Client: What is the target, and where is the site?

Consultant: It is a barstar family protein from Nannocystis. The site combines acidic helical surfaces with aromatic and glycine-containing loops.

Client: Here is the target sequence: MRATIDGSDLSSFQSFADAVARALAAQTGEPAYFGWHLESFEDCLCGGFIGRPPYEIVVDNADAMFVGFGHAGLVRYVDETMDREYPPTVKITDPTELEFRDWYVTTRRAAEAGAGPTLLDYIFKVVEPLGSSLTLRARDGRVLRSTAGADSVP

And here is the starting minibinder, 66 residues long: MPYTEEDVERYQKLYDKYLNKLLNLVAANEDGDPDVDRLIEFARIMLEHAAKKLAEAEESVRRQAQ

Modelled complex:
Amino acid sequence: MRATIDGSDLSSFQSFADAVARALAAQTGEPAYFGWHLESFEDCLCGGFIGRPPYEIVVDNADAMFVGFGHAGLVRYVDETMDREYPPTVKITDPTELEFRDWYVTTRRAAEAGAGPTLLDYIFKVVEPLGSSLTLRARDGRVLRSTAGADSVP
Amino acid sequence: MPYTEEDVERYQKLYDKYLNKLLNLVAANEDGDPDVDRLIEFARIMLEHAAKKLAEAEESVRRQAQ
Repeated sequence: MRATIDGSDLSSFQSFADAVARALAAQTGEPAYFGWHLESFEDCLCGGFIGRPPYEIVVDNADAMFVGFGHAGLVRYVDETMDREYPPTVKITDPTELEFRDWYVTTRRAAEAGAGPTLLDYIFKVVEPLGSSLTLRARDGRVLRSTAGADSVP
Repeated sequence: MPYTEEDVERYQKLYDKYLNKLLNLVAANEDGDPDVDRLIEFARIMLEHAAKKLAEAEESVRRQAQ
């Protein structure tokens, strides 16, 4: 199932996930609900919450997204996600959730130092299960990055 | 494409995951914090979708076995 989205104004993971959900929902008439963090987004893709996997996700005009979803983008993603998912009034007792919180802390530290995977790297990783694909195209049509290796060119 | 037993297992795991999240958040939110209410609503939406997909997959596998 194919989702083609405009990358011109995708400044955050949430905006990317929302755009994917809307593009899929437009084909099915279902509500456009997808997760707003990497884990829940992966759950929605693997679970086929809109339509059914495999998905082919194509982002046109992805020039700004390609640059903006680097390490700085990952820091912003972690800050926004932790503020939303771990409010101070909730005591976390589930060991899996404690592991996720620790992962956010470690990941933020590495990203601040310019080390480890970028936000875009993590997005590509969570899309590949069950044969889904992601392709980012520049405004001029050149493939900036792809899971499918459909790059053609210089 | 018909669903498989692996699909049923995957949807069962998703259902159990979001049921557990929902129950934990509800238990933690006796004071009705709006920030926690948003997390509860999201977990409820995910749980409802997982329940729907699980039912579809179970029905599909059951029909294939007949």

Consultant: All structures and outcomes here come from a prediction model, not from measurement. Mutations are always in the binder, and each candidate is built on the running best and compared with it.

Client: Take Arg10Leu, Asn20Lys and Asp33Tyr. Arg10 hydrogen-bonds to the backbone of target Cys46 and touches Leu130. Asn20 bonds to target Asp94, and Asp33 to Thr89.

Consultant: The set is predicted to be neutral, so the starting design stays. The new side chains rest against target Cys46, Asp94, and Thr89 with Val90, respectively. Packing may offset the lost hydrogen bonds.

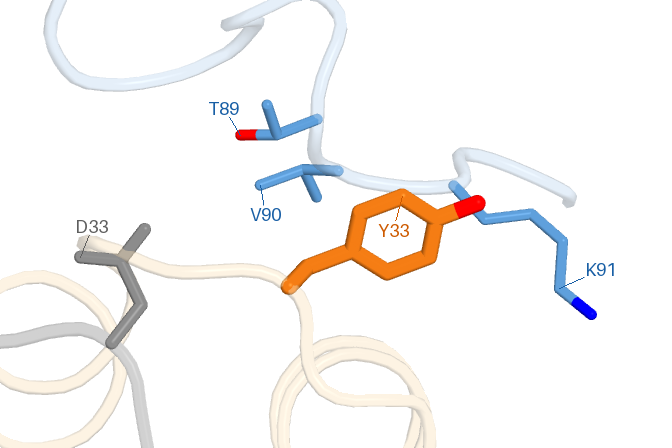
Asp33Tyr near target Thr89, Val90 and Lys91, with the old binder overlaid on the new pose; close-ups show old side chains gray, new ones orange and target residues blue. Here and below, any dashes link polar atoms that lie close in one sampled model; only those that persist from model to model count as bonds in the text.

Client: What about Tyr3Arg, Lys21Ala and Ala28Lys? Tyr3 lies against target Arg52, Lys21 forms salt bridges with Glu39 and Glu97, and Ala28 grazes Val90.

Consultant: The calculation strongly disfavors this candidate and finds no reliable pose. Removing a positive charge from an acidic patch is a plausible cause, as is placing arginine beside target Arg52.

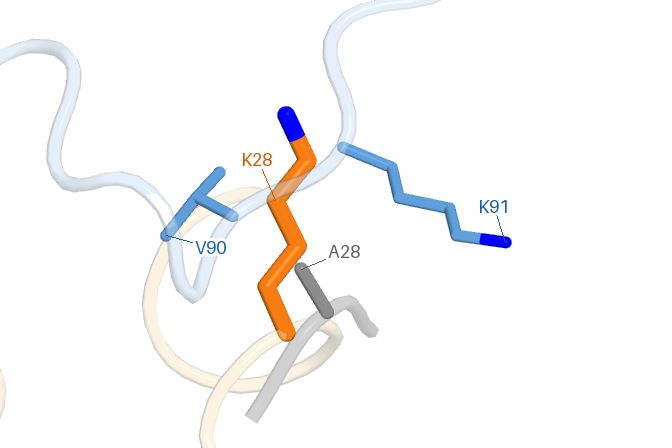
Ala28Lys beside target Val90 and Lys91.

Client: And Asp33Lys with Leu39Asp? Asp33 bonds to target Thr89, while Leu39 sits against Arg84, Glu85 and Pro87.

Consultant: It ranks lower, with an uncertain placement. Aspartate would replace hydrophobic packing with a negative charge near target Glu85, which may be costly.

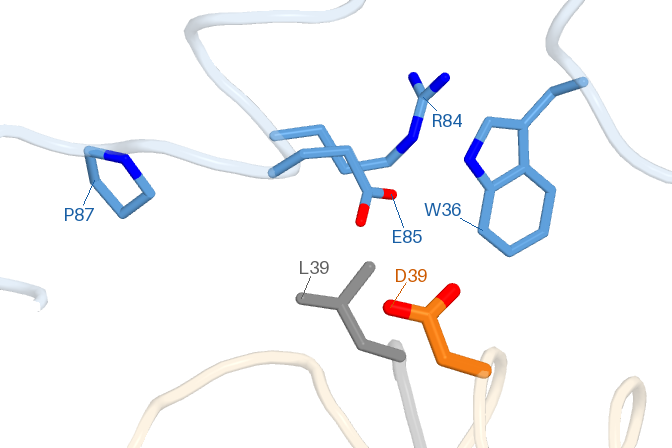
Leu39Asp with target Trp36, Arg84, Glu85 and Pro87.

Client: Consider Asp35Lys, His49Arg and Ala50Gly. Asp35 brushes target Pro87, His49 leans on target Phe49, and Ala50 has no lasting contact.

Consultant: This is predicted to be beneficial and becomes the running best. Arg49 keeps the packing and hydrogen-bonds to the backbone of target Pro31 and Phe49. Lys35 settles against Pro87, and Gly50 just reaches Phe49. Arginine's reach toward backbone carbonyls may help, though the mutations share the credit.

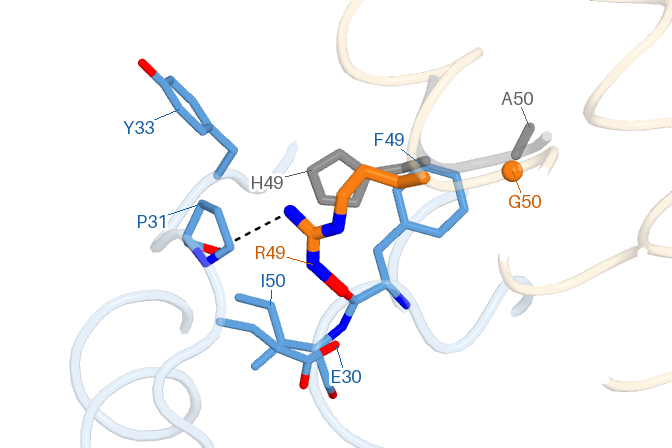
His49Arg and Ala50Gly with target Glu30, Pro31, Tyr33, Phe49 and Ile50.

Client: How do Tyr11Trp and Asn20Ala fare? Tyr11 covers target Gly47, and Asn20 bonds to Asp94.

Consultant: They rank far lower. Trp11 bonds to the backbone of target Gly47 and spreads over Gly48 and Phe49, but Ala20 makes no stable contact, and binder Arg10 loses its bond to Cys46. The larger ring's extra contacts apparently do not compensate.

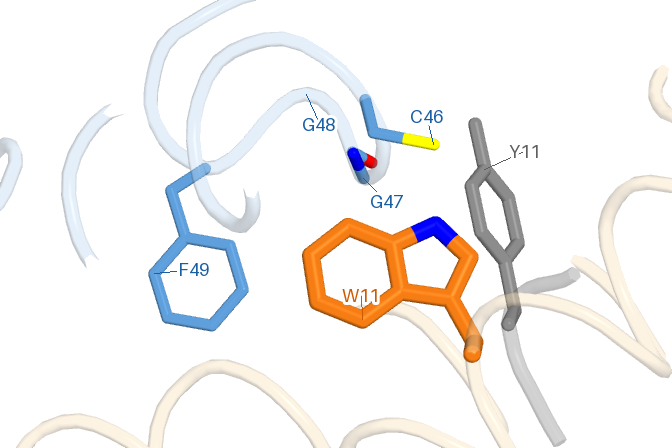
Tyr11Trp against target Cys46, Gly47, Gly48 and Phe49.

Client: What of Met1Glu, Arg10Ile and Met46Phe? Met1 has a backbone bond to target Arg52, Arg10 engages Cys46 and Leu130, and Met46 nestles against Cys44 and Phe49.

Consultant: The calculation disfavors them. Glu1 keeps its bond, Ile10 hardly reaches target Cys46, and Phe46 adds contacts with target Trp36 and Asp43. A rigid ring may fit less well than flexible methionine, or the loss at position 10 may matter.

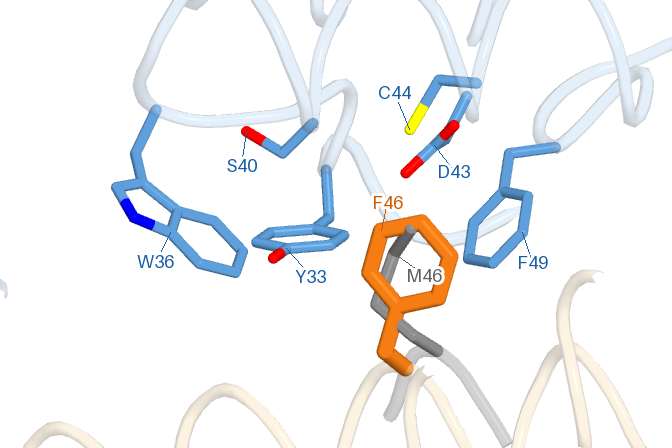
Met46Phe among target Tyr33, Trp36, Ser40, Asp43, Cys44 and Phe49.

Client: Take Leu14Phe, Val36Tyr and Phe42Leu. Leu14 touches target Asp43, Val36 meets Val90, and Phe42 lies across Gly35, Trp36 and Ser40.

Consultant: The predicted effect is strongly deleterious, with no dependable pose. The added rings may crowd the interface, while leucine may cover target Trp36 poorly.

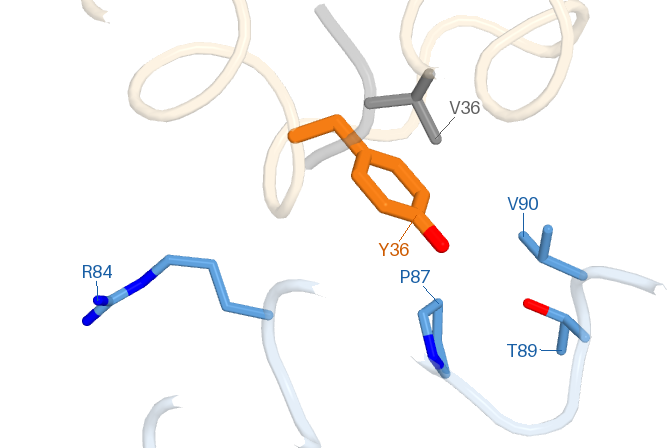
Val36Tyr near target Arg84, Pro87, Thr89 and Val90.

Client: And Tyr11Phe, Lys21Met and Arg49Glu? Tyr11 rests on target Gly47, Lys21 pairs with Glu39 and Glu97, and Arg49 bonds to the Pro31 and Phe49 backbone.

Consultant: This ranks much lower, and the model cannot place it confidently. Methionine forms no salt bridges and glutamate cannot donate hydrogen bonds to carbonyls, so lost polar contacts are a likely cause.

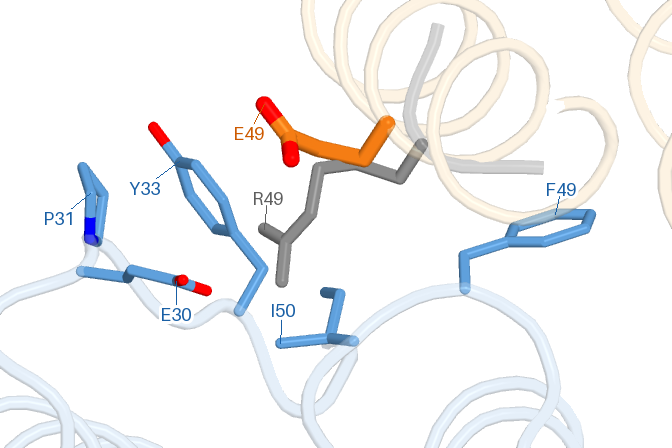
Arg49Glu with target Glu30, Pro31, Tyr33, Phe49 and Ile50.

Client: What happens with Pro2Arg, Arg10Met and Lys35Gln? Pro2 has a backbone bond to target Arg52, Arg10 engages Cys46 and Leu130, and Lys35 lies against Pro87.

Consultant: The candidate is disfavored by the calculation. Met10 touches target Cys46, and Gln35 adds a bond to the Asp83 backbone. However, binder residues 1, 2, 3 and 7 all release target Arg52, perhaps repelled by the new arginine.

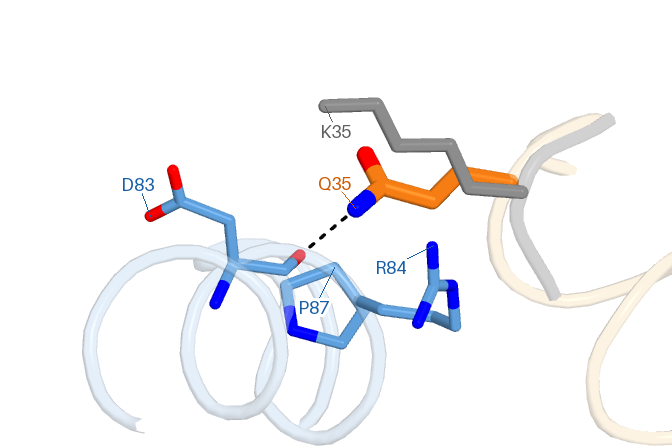
Lys35Gln beside target Asp83, Arg84 and Pro87.

Client: Consider Met1Tyr, Tyr3His and Lys21Arg. The first two positions contact target Arg52, and Lys21 bridges Glu39 and Glu97.

Consultant: These are predicted to be deleterious. Tyr1 trades a backbone bond for packing on target Arg52, His3 hydrogen-bonds to it, and Arg21 keeps the salt bridges. The contacts offer no clear explanation.

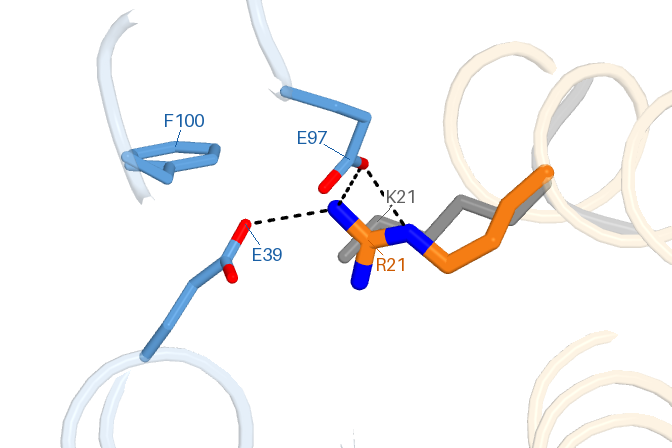
Lys21Arg with target Glu39, Glu97 and Phe100.

Client: How about Lys17Met and Ile45Leu? Lys17 forms salt bridges with target Glu39 and Asp43, and Ile45 meets Tyr33.

Consultant: The pair ranks far lower and yields no trustworthy pose. Leaving those acids without their lysine seems costly, though the altered branching at position 45 could contribute.

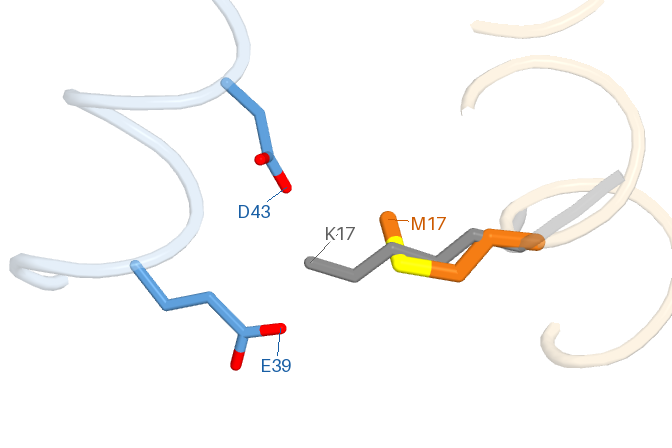
Lys17Met near target Glu39 and Asp43, with the variant overlaid on the earlier design's pose.

Client: And Arg38Ala, Leu39Phe and Phe42Gln? Arg38 skims target Trp36, Leu39 touches Trp36, Glu85 and Pro87, and Phe42 covers Gly35, Trp36 and Ser40.

Consultant: The calculation heavily disfavors them. Ala38 falls out of contact, Phe39 loses target Pro87, and Gln42 lies against Tyr33 and Trp36. A polar amide is probably a poor substitute for a ring on that aromatic surface.

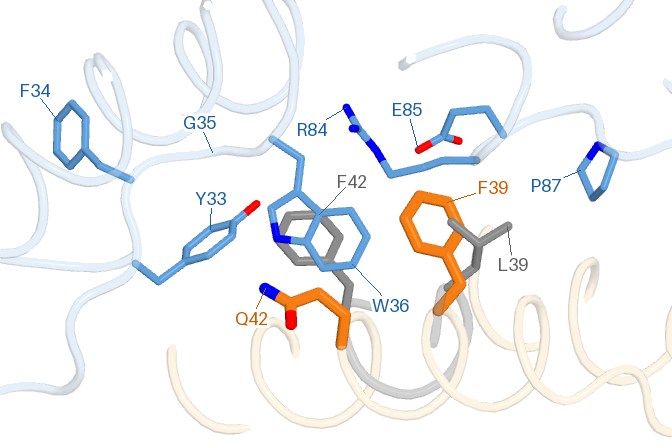
Leu39Phe and Phe42Gln with target Tyr33, Phe34, Gly35, Trp36, Arg84, Glu85 and Pro87.

Client: Take Asn20Arg, Lys35His and Arg49Met. Asn20 bonds to target Asp94, Lys35 touches Pro87, and Arg49 bonds to the Pro31 and Phe49 backbone.

Consultant: They rank lower. Arg20 gains a salt bridge with target Asp94, and His35 bonds to the Arg84 backbone. Met49 keeps its packing but loses the hydrogen bonds, which may outweigh those gains.

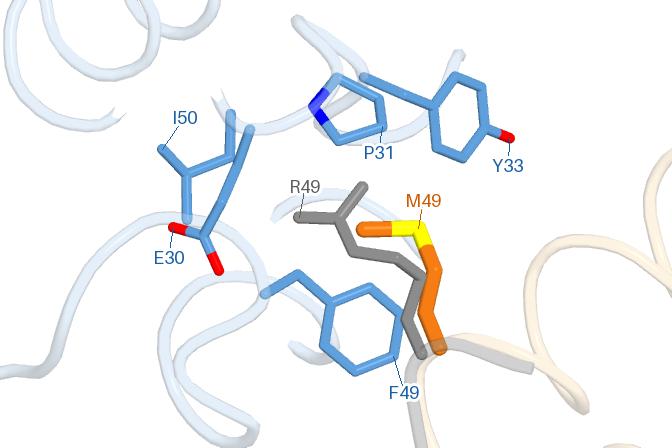
Arg49Met with target Glu30, Pro31, Tyr33, Phe49 and Ile50.

Client: What about Arg10Met, Gly50Ala and Ser60Asp? Arg10 engages target Cys46 and Leu130, Gly50 grazes Phe49, and Ser60 has no steady partner.

Consultant: The calculation favors this set, making it the running best. Met10 rests on target Cys46, while binder Tyr11 regains a backbone bond to Gly47 and touches Phe49. Positions 50 and 60 gain no contacts, though restoring alanine may steady the helix. Binder Pro2 and Asp7 release target Arg52 here too, so those contacts look dispensable. Arg10Met also appears in a disfavored candidate, so its own contribution is unclear.

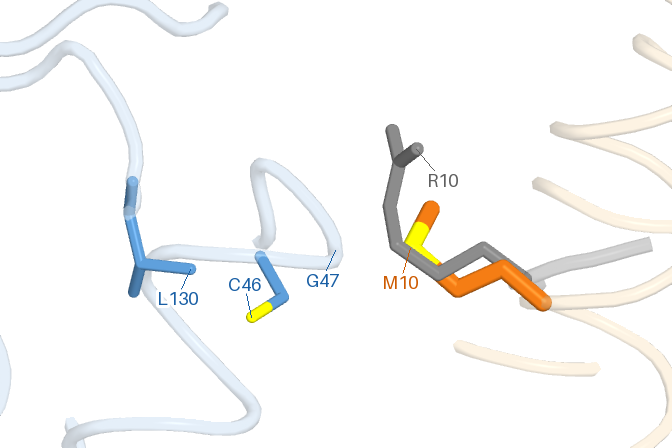
Arg10Met near target Cys46, Gly47 and Leu130.

Client: And Lys21Arg with Arg38Lys? Lys21 now only brushes target Glu97, and Arg38 lies against Trp36.

Consultant: The pair ranks higher and becomes the running best. Arg21 forms salt bridges with target Glu85 and Glu97 and bonds to the Glu85 backbone. Lys38 hardly touches Trp36, and binder Lys35 loses a salt bridge with Asp83. Arginine may restore a weakened link, whereas in the earlier, disfavored Lys21Arg candidate it only duplicates lysine's bridges.

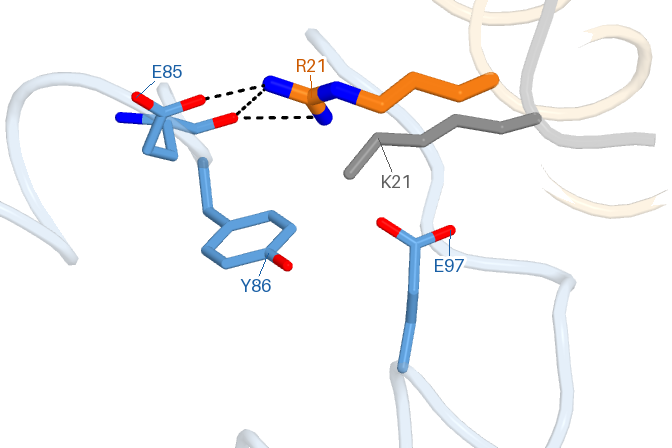
Lys21Arg with target Glu85, Tyr86 and Glu97.

Client: Consider Asn24Met and Ile45Ala. Asn24 hydrogen-bonds to target Thr93 and the Lys91 backbone, and Ile45 now touches Pro31.

Consultant: They are predicted to be strongly deleterious. Met24 gives up those bonds and lies against target Glu97, Ala45 meets Tyr33, and binder Arg49 loses its bond to the Phe49 backbone. Both the amide and isoleucine's shape may matter.

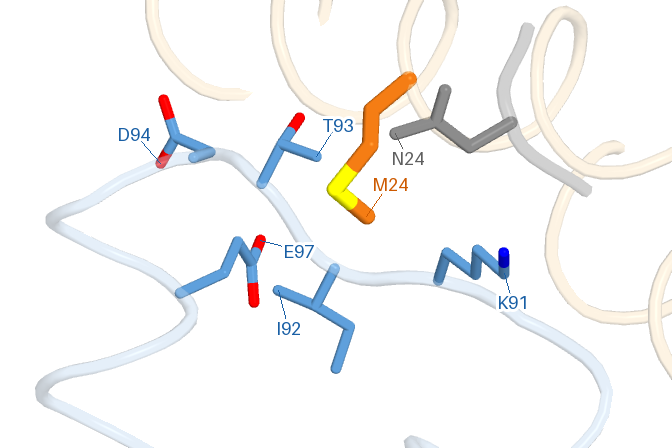
Asn24Met with target Lys91, Ile92, Thr93, Asp94 and Glu97.

Client: What of Tyr18Arg and Phe42Met? Tyr18 rests on target Asp43 and hydrogen-bonds to it, while Phe42 meets Tyr33 and Trp36.

Consultant: This candidate ranks far lower, without a credible pose. Arginine could in principle pair with target Asp43, but removing both rings probably costs too much packing.

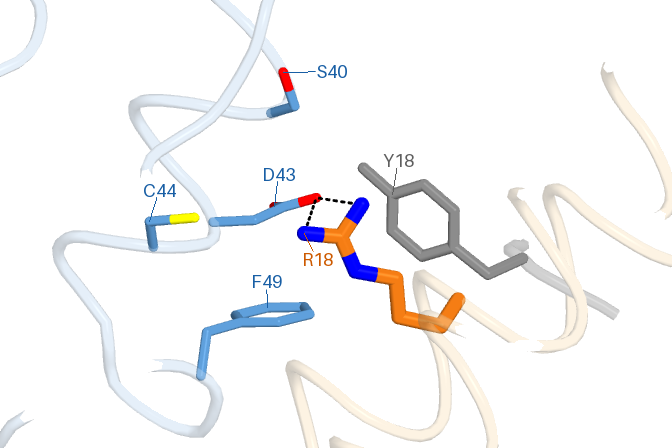
Tyr18Arg near target Ser40, Asp43, Cys44 and Phe49.

Client: Which design comes out best overall?

Consultant: The one carrying Arg10Met, Lys21Arg, Asp35Lys, Arg38Lys, His49Arg and Ser60Asp. It ranks far higher than the start, with a confidently predicted interface.

Its sequence is: MPYTEEDVEMYQKLYDKYLNRLLNLVAANEDGDPKVDKLIEFARIMLERAAKKLAEAEEDVRRQAQ

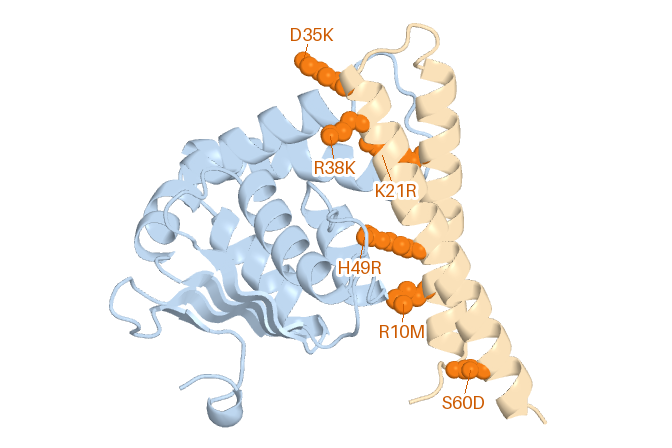
The final complex, with the target pale blue, the binder pale orange and side chains that differ from the start as orange spheres.

Client: So what does this target want from a binder?

Consultant: With the caution that no mutation is assessed alone, the predictions favor positive and hydrogen-bonding groups along the first helix. Binder Lys17 and Tyr18 engage target Asp43, Arg21 pairs with Glu85 and Glu97, and the amides of Asn20 and Asn24 reach Thr93. Binder Tyr11 lies over target Gly47, while position 10 tolerates methionine or leucine against Cys46.

On the second helix, they favor hydrophobic packing by Leu39, Phe42, Ile45 and Met46, the last three meeting the target's Pro31, Tyr33, Trp36 and Phe49. Beside them, binder Arg49 supplies hydrogen bonds to the target's loop backbone.

The predictions argue against removing the charge at binder positions 17, 21 or 49, replacing the rings at 11, 18 or 42, or adding bulk merely to gain contacts.